The target, a phage protein: MKKVIVFFNSESAVVVSVMKSITTIIREYPNGEKAHLQIMSAGFPSLTGDHKIVHVASDRDVTSEEIIAAASKLFK

The starting antibody Fv: VH: EVQLQESGPSLVKPSQTLSLTCSVTGDSVTNDFWNWIRKFPGNKLEYMGYIGSSGSTIYNPSLKSRISITRDTSKNQYYLQLNSVTTEDTATYYCAREDEYSGMDYWGQGTTLTVSS VL: DVLMTQTPLSLPVSLGDQASISCRSSQSYQSKNPPPRDEWYLQKPGQSPKLLIYKNRPYDSGVPDRFSGSGSGTDFTLKISRVEAEDLGVYYCFQDGRTRQTFGAGTKLELK

The site centered on the target's strands from Thr24 to Gln38 and the turn between them. It offered a hydrophobic patch at Val18, Ile22 and Ile25, a row of charges including Arg27, Glu28, Glu33 and Lys34, and a flanking loop at Asp59 to Asp61. Binder residues are marked VH or VL, unmarked residues are the target's, and numbering runs sequentially along each chain. All structures and binding changes were computed from modelled interfaces, not measured.

Round 1 made VL Asn33His in CDR-L1, where the asparagine grazed Ser58 and Asp59. The binder's predicted hold on the target was about unchanged, so the starting sequence remained the working design. Histidine found no steady partner, and there had probably been little to lose.

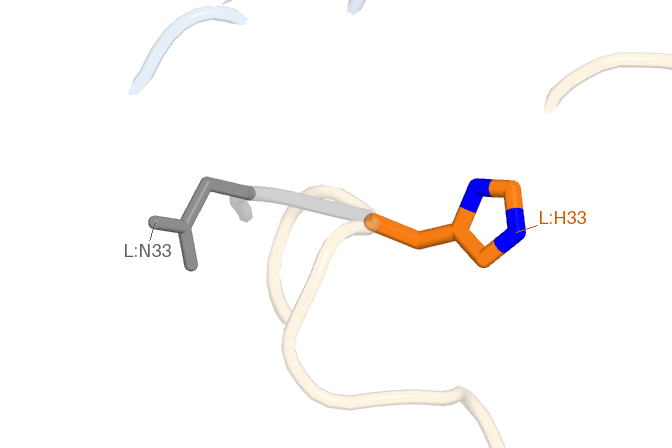
VL Asn33His, with the old binder laid onto the new pose, the old side chain gray and the new orange; target residues, blue in close-ups, lie too far away to be drawn. In every panel, a dashed line is a polar contact in that particular model; the description keeps to bonds found in a majority of the models.

Round 2 tried VL Arg98Gly in CDR-L3. The arginine formed a salt bridge with Glu33 and a backbone hydrogen bond with Lys34. The edit made for a worse predicted binder and was dropped. Glycine kept neither bond, suggesting that the side chain both paired with the acid and steadied the loop.

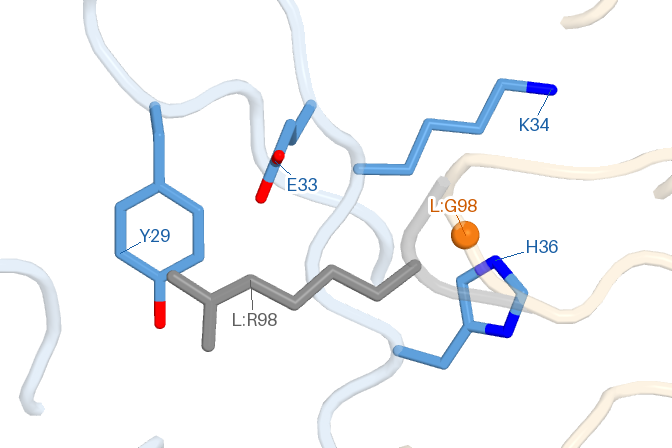
VL Arg98Gly with target Tyr29, Glu33, Lys34 and His36.

Round 3 combined VH Tyr101Phe, at the CDR-H3 residue covering the hydrophobic patch, with VL Asn33Asp. The pair rendered the binder less sticky in the model and was discarded. Phenylalanine traded Ile22 for Val16, while aspartate made no steady contact. Either the shifted ring or an acid placed near Asp59 could have been responsible.

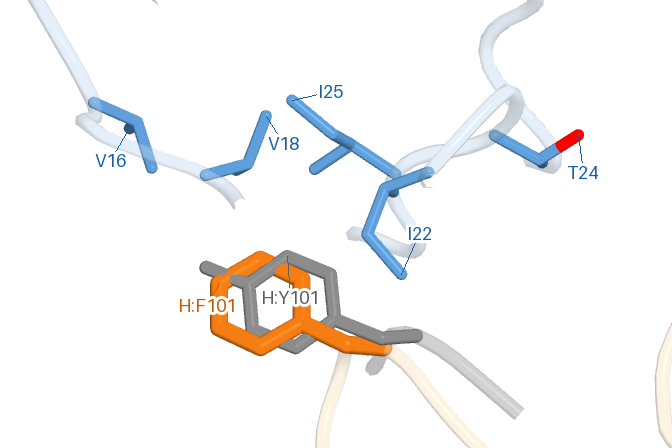
VH Tyr101Phe with target Val16, Val18, Ile22, Thr24 and Ile25.

Round 4 paired VH Gly52Tyr in CDR-H2 with VL Arg57Lys in CDR-L2. The old residues only brushed Glu28 and Thr23, respectively. The predicted hold was far weaker, and neither edit was kept. No reliable pose emerged; a ring replacing glycine may have crowded the loop that gripped Glu28.

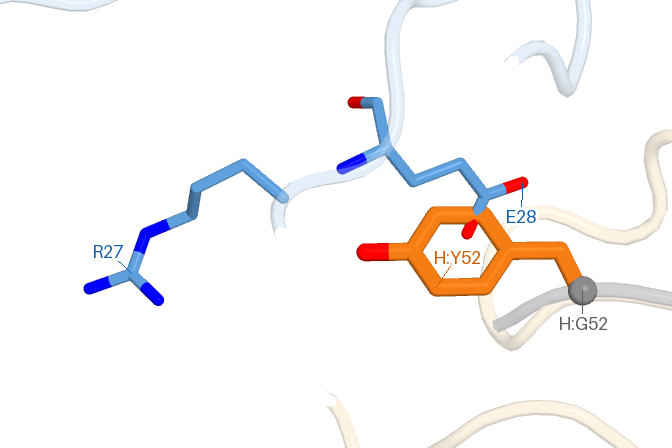
VH Gly52Tyr, laid onto the earlier pose, with target Arg27 and Glu28.

Round 5 tried VH Ile58Leu, where isoleucine rested on Gly32, together with VL Arg57Val near Thr23. These made for a worse modelled binder and were set aside. Leucine hardly reached Gly32, and valine had no lasting contact. A glycine exposes bare backbone, so packing against it may depend closely on side-chain shape.

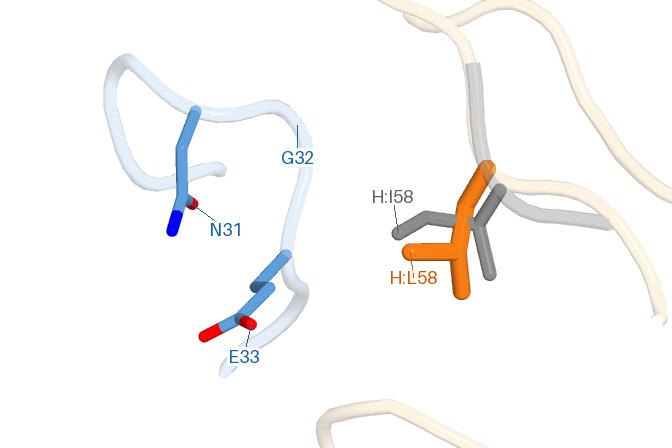
VH Ile58Leu with target Asn31, Gly32 and Glu33.

Round 6 made VH Glu100Asp and VH Tyr101Ser. The glutamate bridged to Arg27 and bonded backbone to backbone with Ile26, beside the tyrosine on the patch. The binder became far less sticky in the prediction, and both edits were dropped. The pose was uncertain, but shortening both residues plausibly withdrew CDR-H3 from its partners.

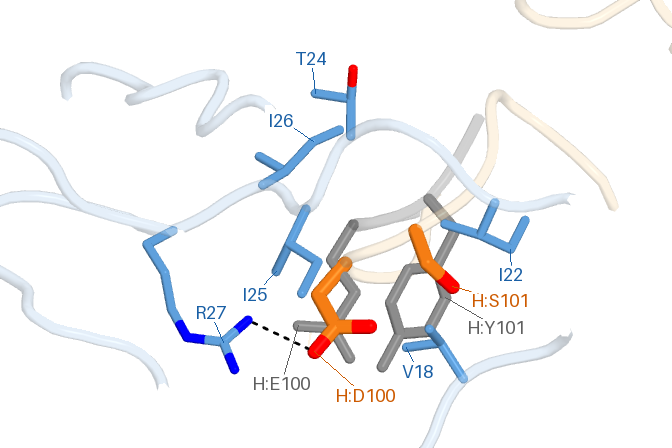
VH Glu100Asp and VH Tyr101Ser with target Val18, Ile22, Thr24, Ile25, Ile26 and Arg27.

Round 7 tested VH Ile58Tyr alone, again opposite Gly32. The computed hold was far weaker, so isoleucine stayed. The model found no dependable pose, perhaps because a long, flat ring could not fit where the compact branched side chain had.

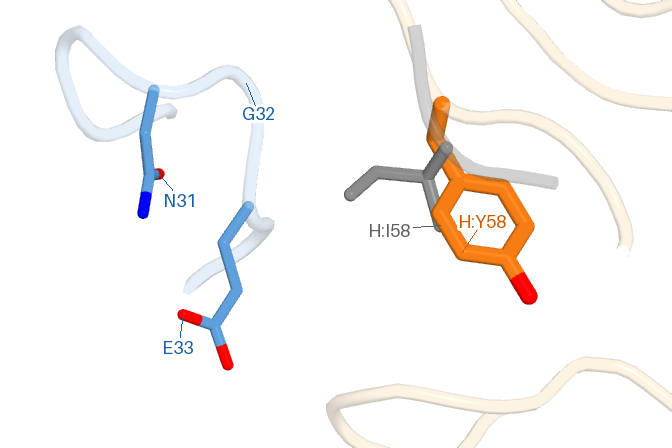
VH Ile58Tyr with target Asn31, Gly32 and Glu33.

Round 8 tested VH Tyr101Asn alone, replacing the ring on Val18, Ile22 and Ile25. It made for a far worse predicted binder and was discarded. Although no pose could be trusted, a small polar amide would be expected to cover these greasy side chains poorly.

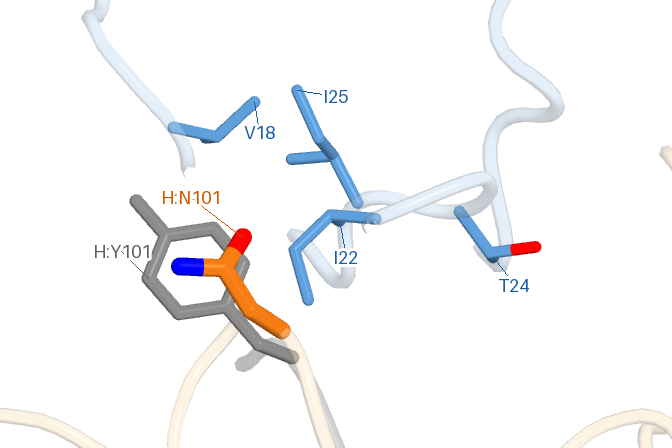
VH Tyr101Asn with target Val18, Ile22, Thr24 and Ile25.

Round 9 joined VH Tyr101His, on the same patch, to VH Ser54Asn, whose serine bonded to Glu28 through both backbone and side chain. The pair left the binder less sticky in the model and was not kept. Without a settled pose, the cause could have been a smaller, more polar ring or a disturbed grip on Glu28.

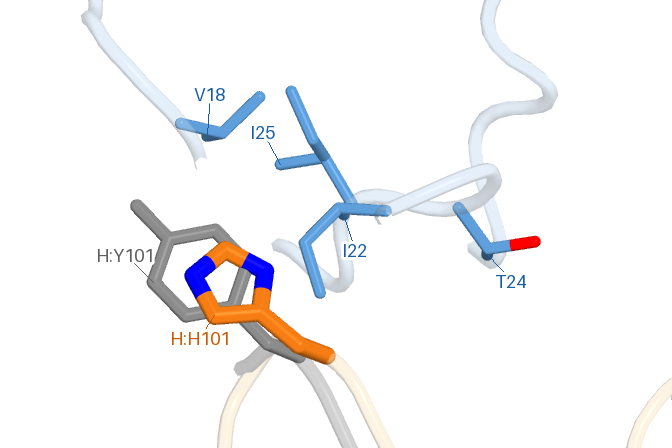
VH Tyr101His with target Val18, Ile22, Thr24 and Ile25.

Round 10 made VL Tyr54Thr, at a framework position that skimmed Ile26. The predicted hold was essentially the same, and the working design stood. Threonine lightly touched Thr23 and Thr24 instead, so this position seemed peripheral.

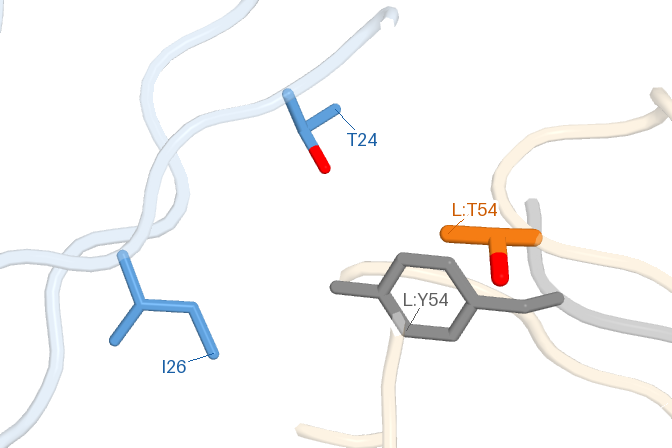
VL Tyr54Thr with target Thr24 and Ile26.

Round 11 combined VH Phe33Arg in CDR-H1 with VH Ile58Thr. The phenylalanine lay against Ile26, Glu28 and Lys34, and the isoleucine against Gly32. The result was a far worse computed binder, and neither edit survived. No convincing pose formed. Both edits removed nonpolar surface, and arginine may also have been repelled by Lys34.

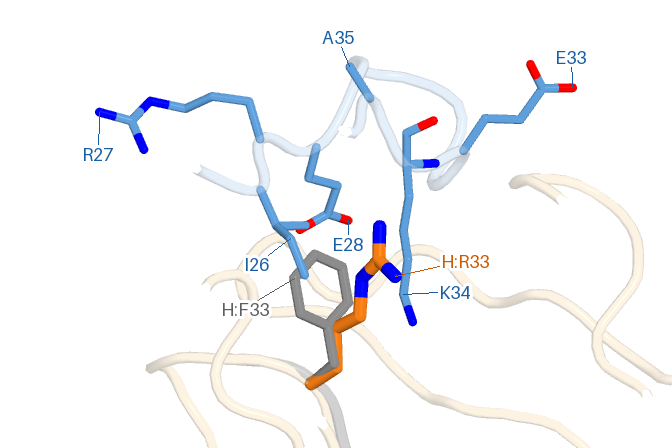
VH Phe33Arg, laid onto the earlier pose, with target Ile26, Arg27, Glu28, Glu33, Lys34 and Ala35.

Round 12 tried VH Tyr50Trp and VH Ser56Leu in CDR-H2, where the old residues hydrogen-bonded to the backbone of Gly32 and Pro30, respectively. The binder was predicted to be less sticky, and the pair was dropped. Tryptophan still packed on Lys34, and leucine reached Asn31 and Gly32, but both bonds vanished. Packing apparently could not replace hydroxyls that satisfied the turn's backbone.

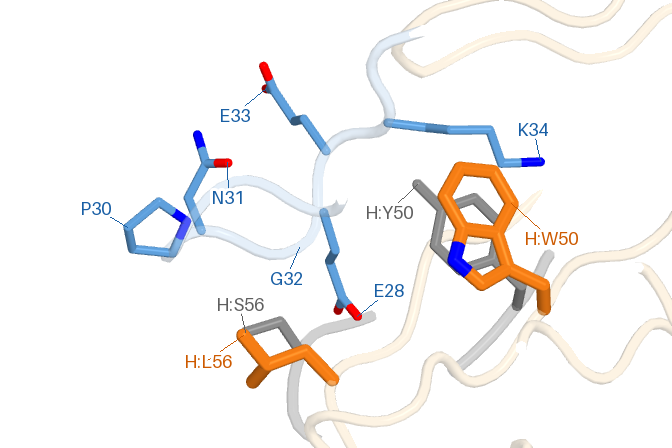
VH Ser56Leu and VH Tyr50Trp with target Glu28, Pro30, Asn31, Gly32, Glu33 and Lys34.

Round 13 made VL Pro34Asn in CDR-L1 and VL Thr99Ser in CDR-L3. The proline lay along His36, Leu37 and Gln38, and the threonine against Glu33. The predicted hold was stronger, and both edits entered the working design. Asparagine hydrogen-bonded to the backbone of Lys34 and His36 and packed on Ala35, while serine kept the Glu33 contact. An amide suits an exposed strand edge in a way proline cannot, a plausible explanation, although neither edit was tested alone.

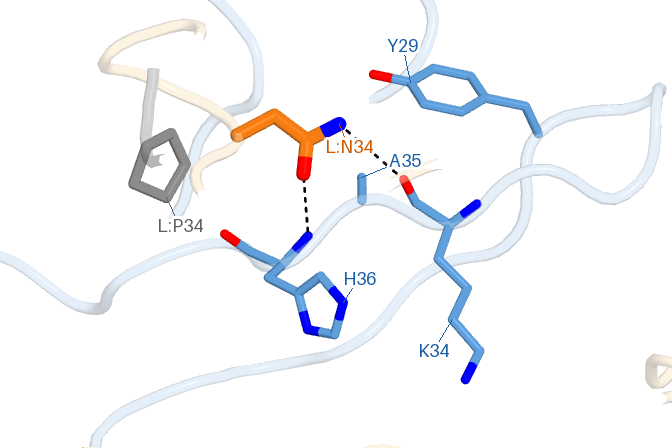
VL Pro34Asn, with the old binder laid onto the new pose, beside target Tyr29, Lys34, Ala35 and His36.

Round 14 tested VL Arg37Ile in CDR-L1. In the working design, this arginine bonded to Thr24 and packed on it and His36. The edit made for a better predicted binder and was carried forward. Isoleucine had no steady contact, and CDR-L1 lost contacts with the Asp59 to Asp61 loop, but VL Lys55 regained Thr24 and His36. Removing a bulky positive neighbor may have freed that lysine, though the contacts did not fully explain the gain.

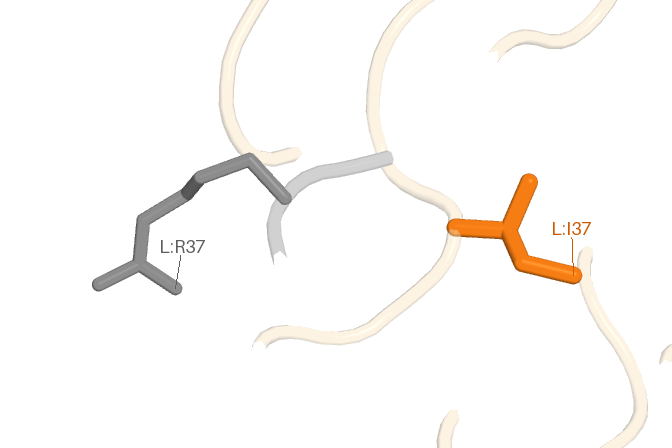
VL Arg37Ile, with the old binder laid onto the new pose and no target residue near enough to draw.

Round 15 paired VH Tyr50Phe with VH Gly52Lys. The tyrosine bonded to the Gly32 backbone and packed on Gly32 and Lys34; the glycine grazed Glu28. The binder became far less sticky in the model, and both edits were discarded. Lysine gained a salt bridge with Glu28, yet phenylalanine lost the Gly32 bond, VH Ser53 and VH Ser54 lost their backbone bonds to Glu28, and VH Ser56 released Pro30. The new charge pair seemingly could not repay a disrupted network.

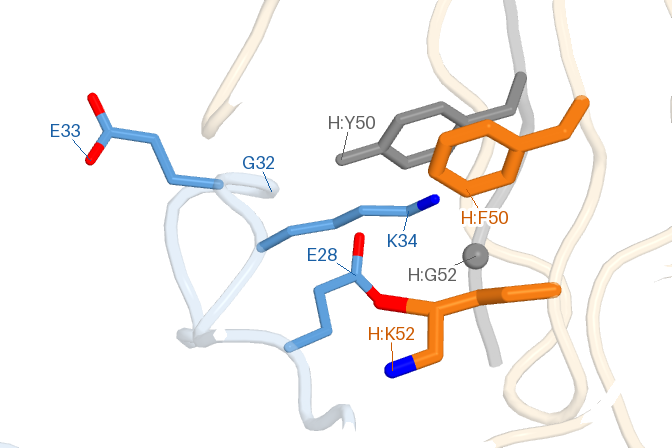
VH Tyr50Phe and VH Gly52Lys with target Glu28, Gly32, Glu33 and Lys34.

Round 16 tried VH Ile58Lys, now facing Gly32 and Glu33, with VL Asp96Glu in CDR-L3. The aspartate bridged to Lys34 and bonded through its backbone to His36. The computed hold was weaker, so the working design stayed. Glutamate kept the bridge but lost the His36 bond, and lysine scarcely met Gly32. Longer side chains may have fitted these close contacts poorly.

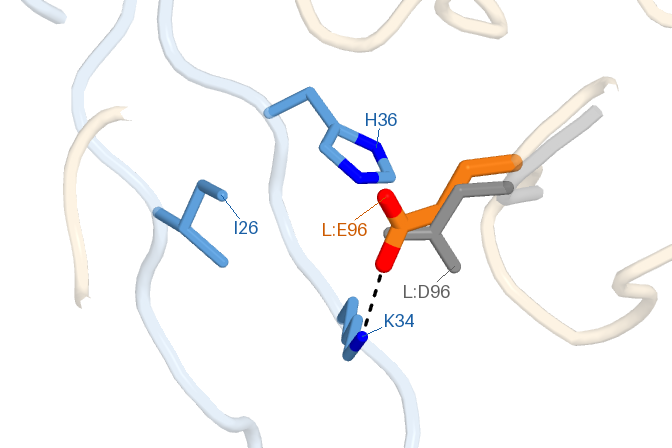
VL Asp96Glu with target Ile26, Lys34 and His36.

Round 17 combined VH Glu98Gln in CDR-H3, replacing a salt bridge to Lys34, with VL Asn33His, where asparagine now had no steady partner. They made for a better predicted binder and were both kept. Glutamine hydrogen-bonded to Lys34 and packed on Ile26. Histidine lay against Asp59, Arg60 and Asp61, bonding to the backbone and side chain of Asp61, while VL Lys32 recovered a salt bridge to that residue. The intervening CDR-L1 edits may have positioned histidine differently than in round 1, but its share of the gain could not be separated from glutamine's.

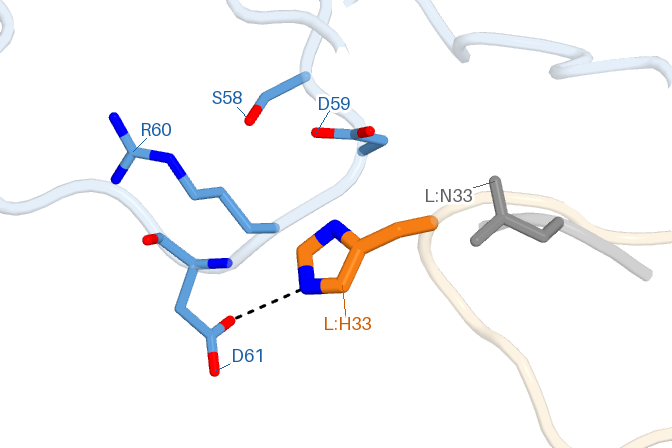
VL Asn33His, with the old binder laid onto the new pose, beside target Ser58, Asp59, Arg60 and Asp61.

The best design carried VH Glu98Gln and VL Asn33His, Pro34Asn, Arg37Ile and Thr99Ser. It was predicted to bind far better than the start, with a confidently modelled interface: VH: EVQLQESGPSLVKPSQTLSLTCSVTGDSVTNDFWNWIRKFPGNKLEYMGYIGSSGSTIYNPSLKSRISITRDTSKNQYYLQLNSVTTEDTATYYCARQDEYSGMDYWGQGTTLTVSS VL: DVLMTQTPLSLPVSLGDQASISCRSSQSYQSKHNPPIDEWYLQKPGQSPKLLIYKNRPYDSGVPDRFSGSGSGTDFTLKISRVEAEDLGVYYCFQDGRSRQTFGAGTKLELK

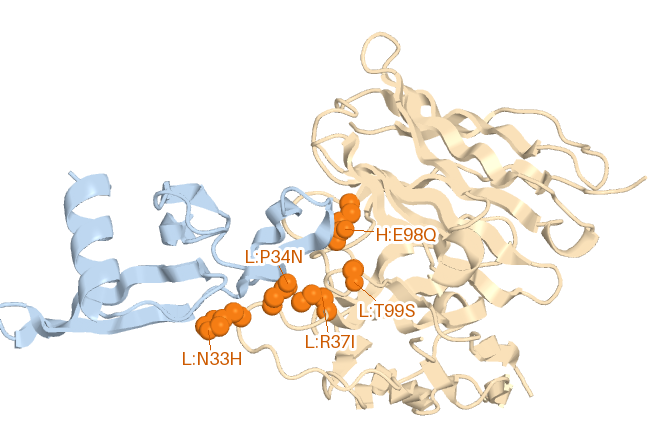
The final complex, with the target pale blue, the binder pale orange and side chains differing from the start as orange spheres.

Against this target, the predictions favored tyrosine at VH 101 over the hydrophobic patch, phenylalanine at VH 33 against Ile26, and isoleucine at VH 58 on Gly32. They favored a CDR-H2 that kept VH Gly52 and the hydroxyls of VH Tyr50, Ser53, Ser54 and Ser56 for Glu28 and the turn's backbone. The retained charge pairs were VH Glu100 with Arg27, VL Arg98 with Glu33, and VL Asp96 with Lys34, which also accepted a neutral amide at VH 98. Room to improve appeared mainly in CDR-L1, with an amide at VL 34 for the strand backbone, isoleucine at VL 37 and, in that setting, histidine at VL 33 facing Asp61. The predictions disfavored a small polar residue on the patch, extra bulk at VH 52 or VH 58, and trading backbone hydrogen bonds for packing or charge, although several of these lessons rested on paired edits.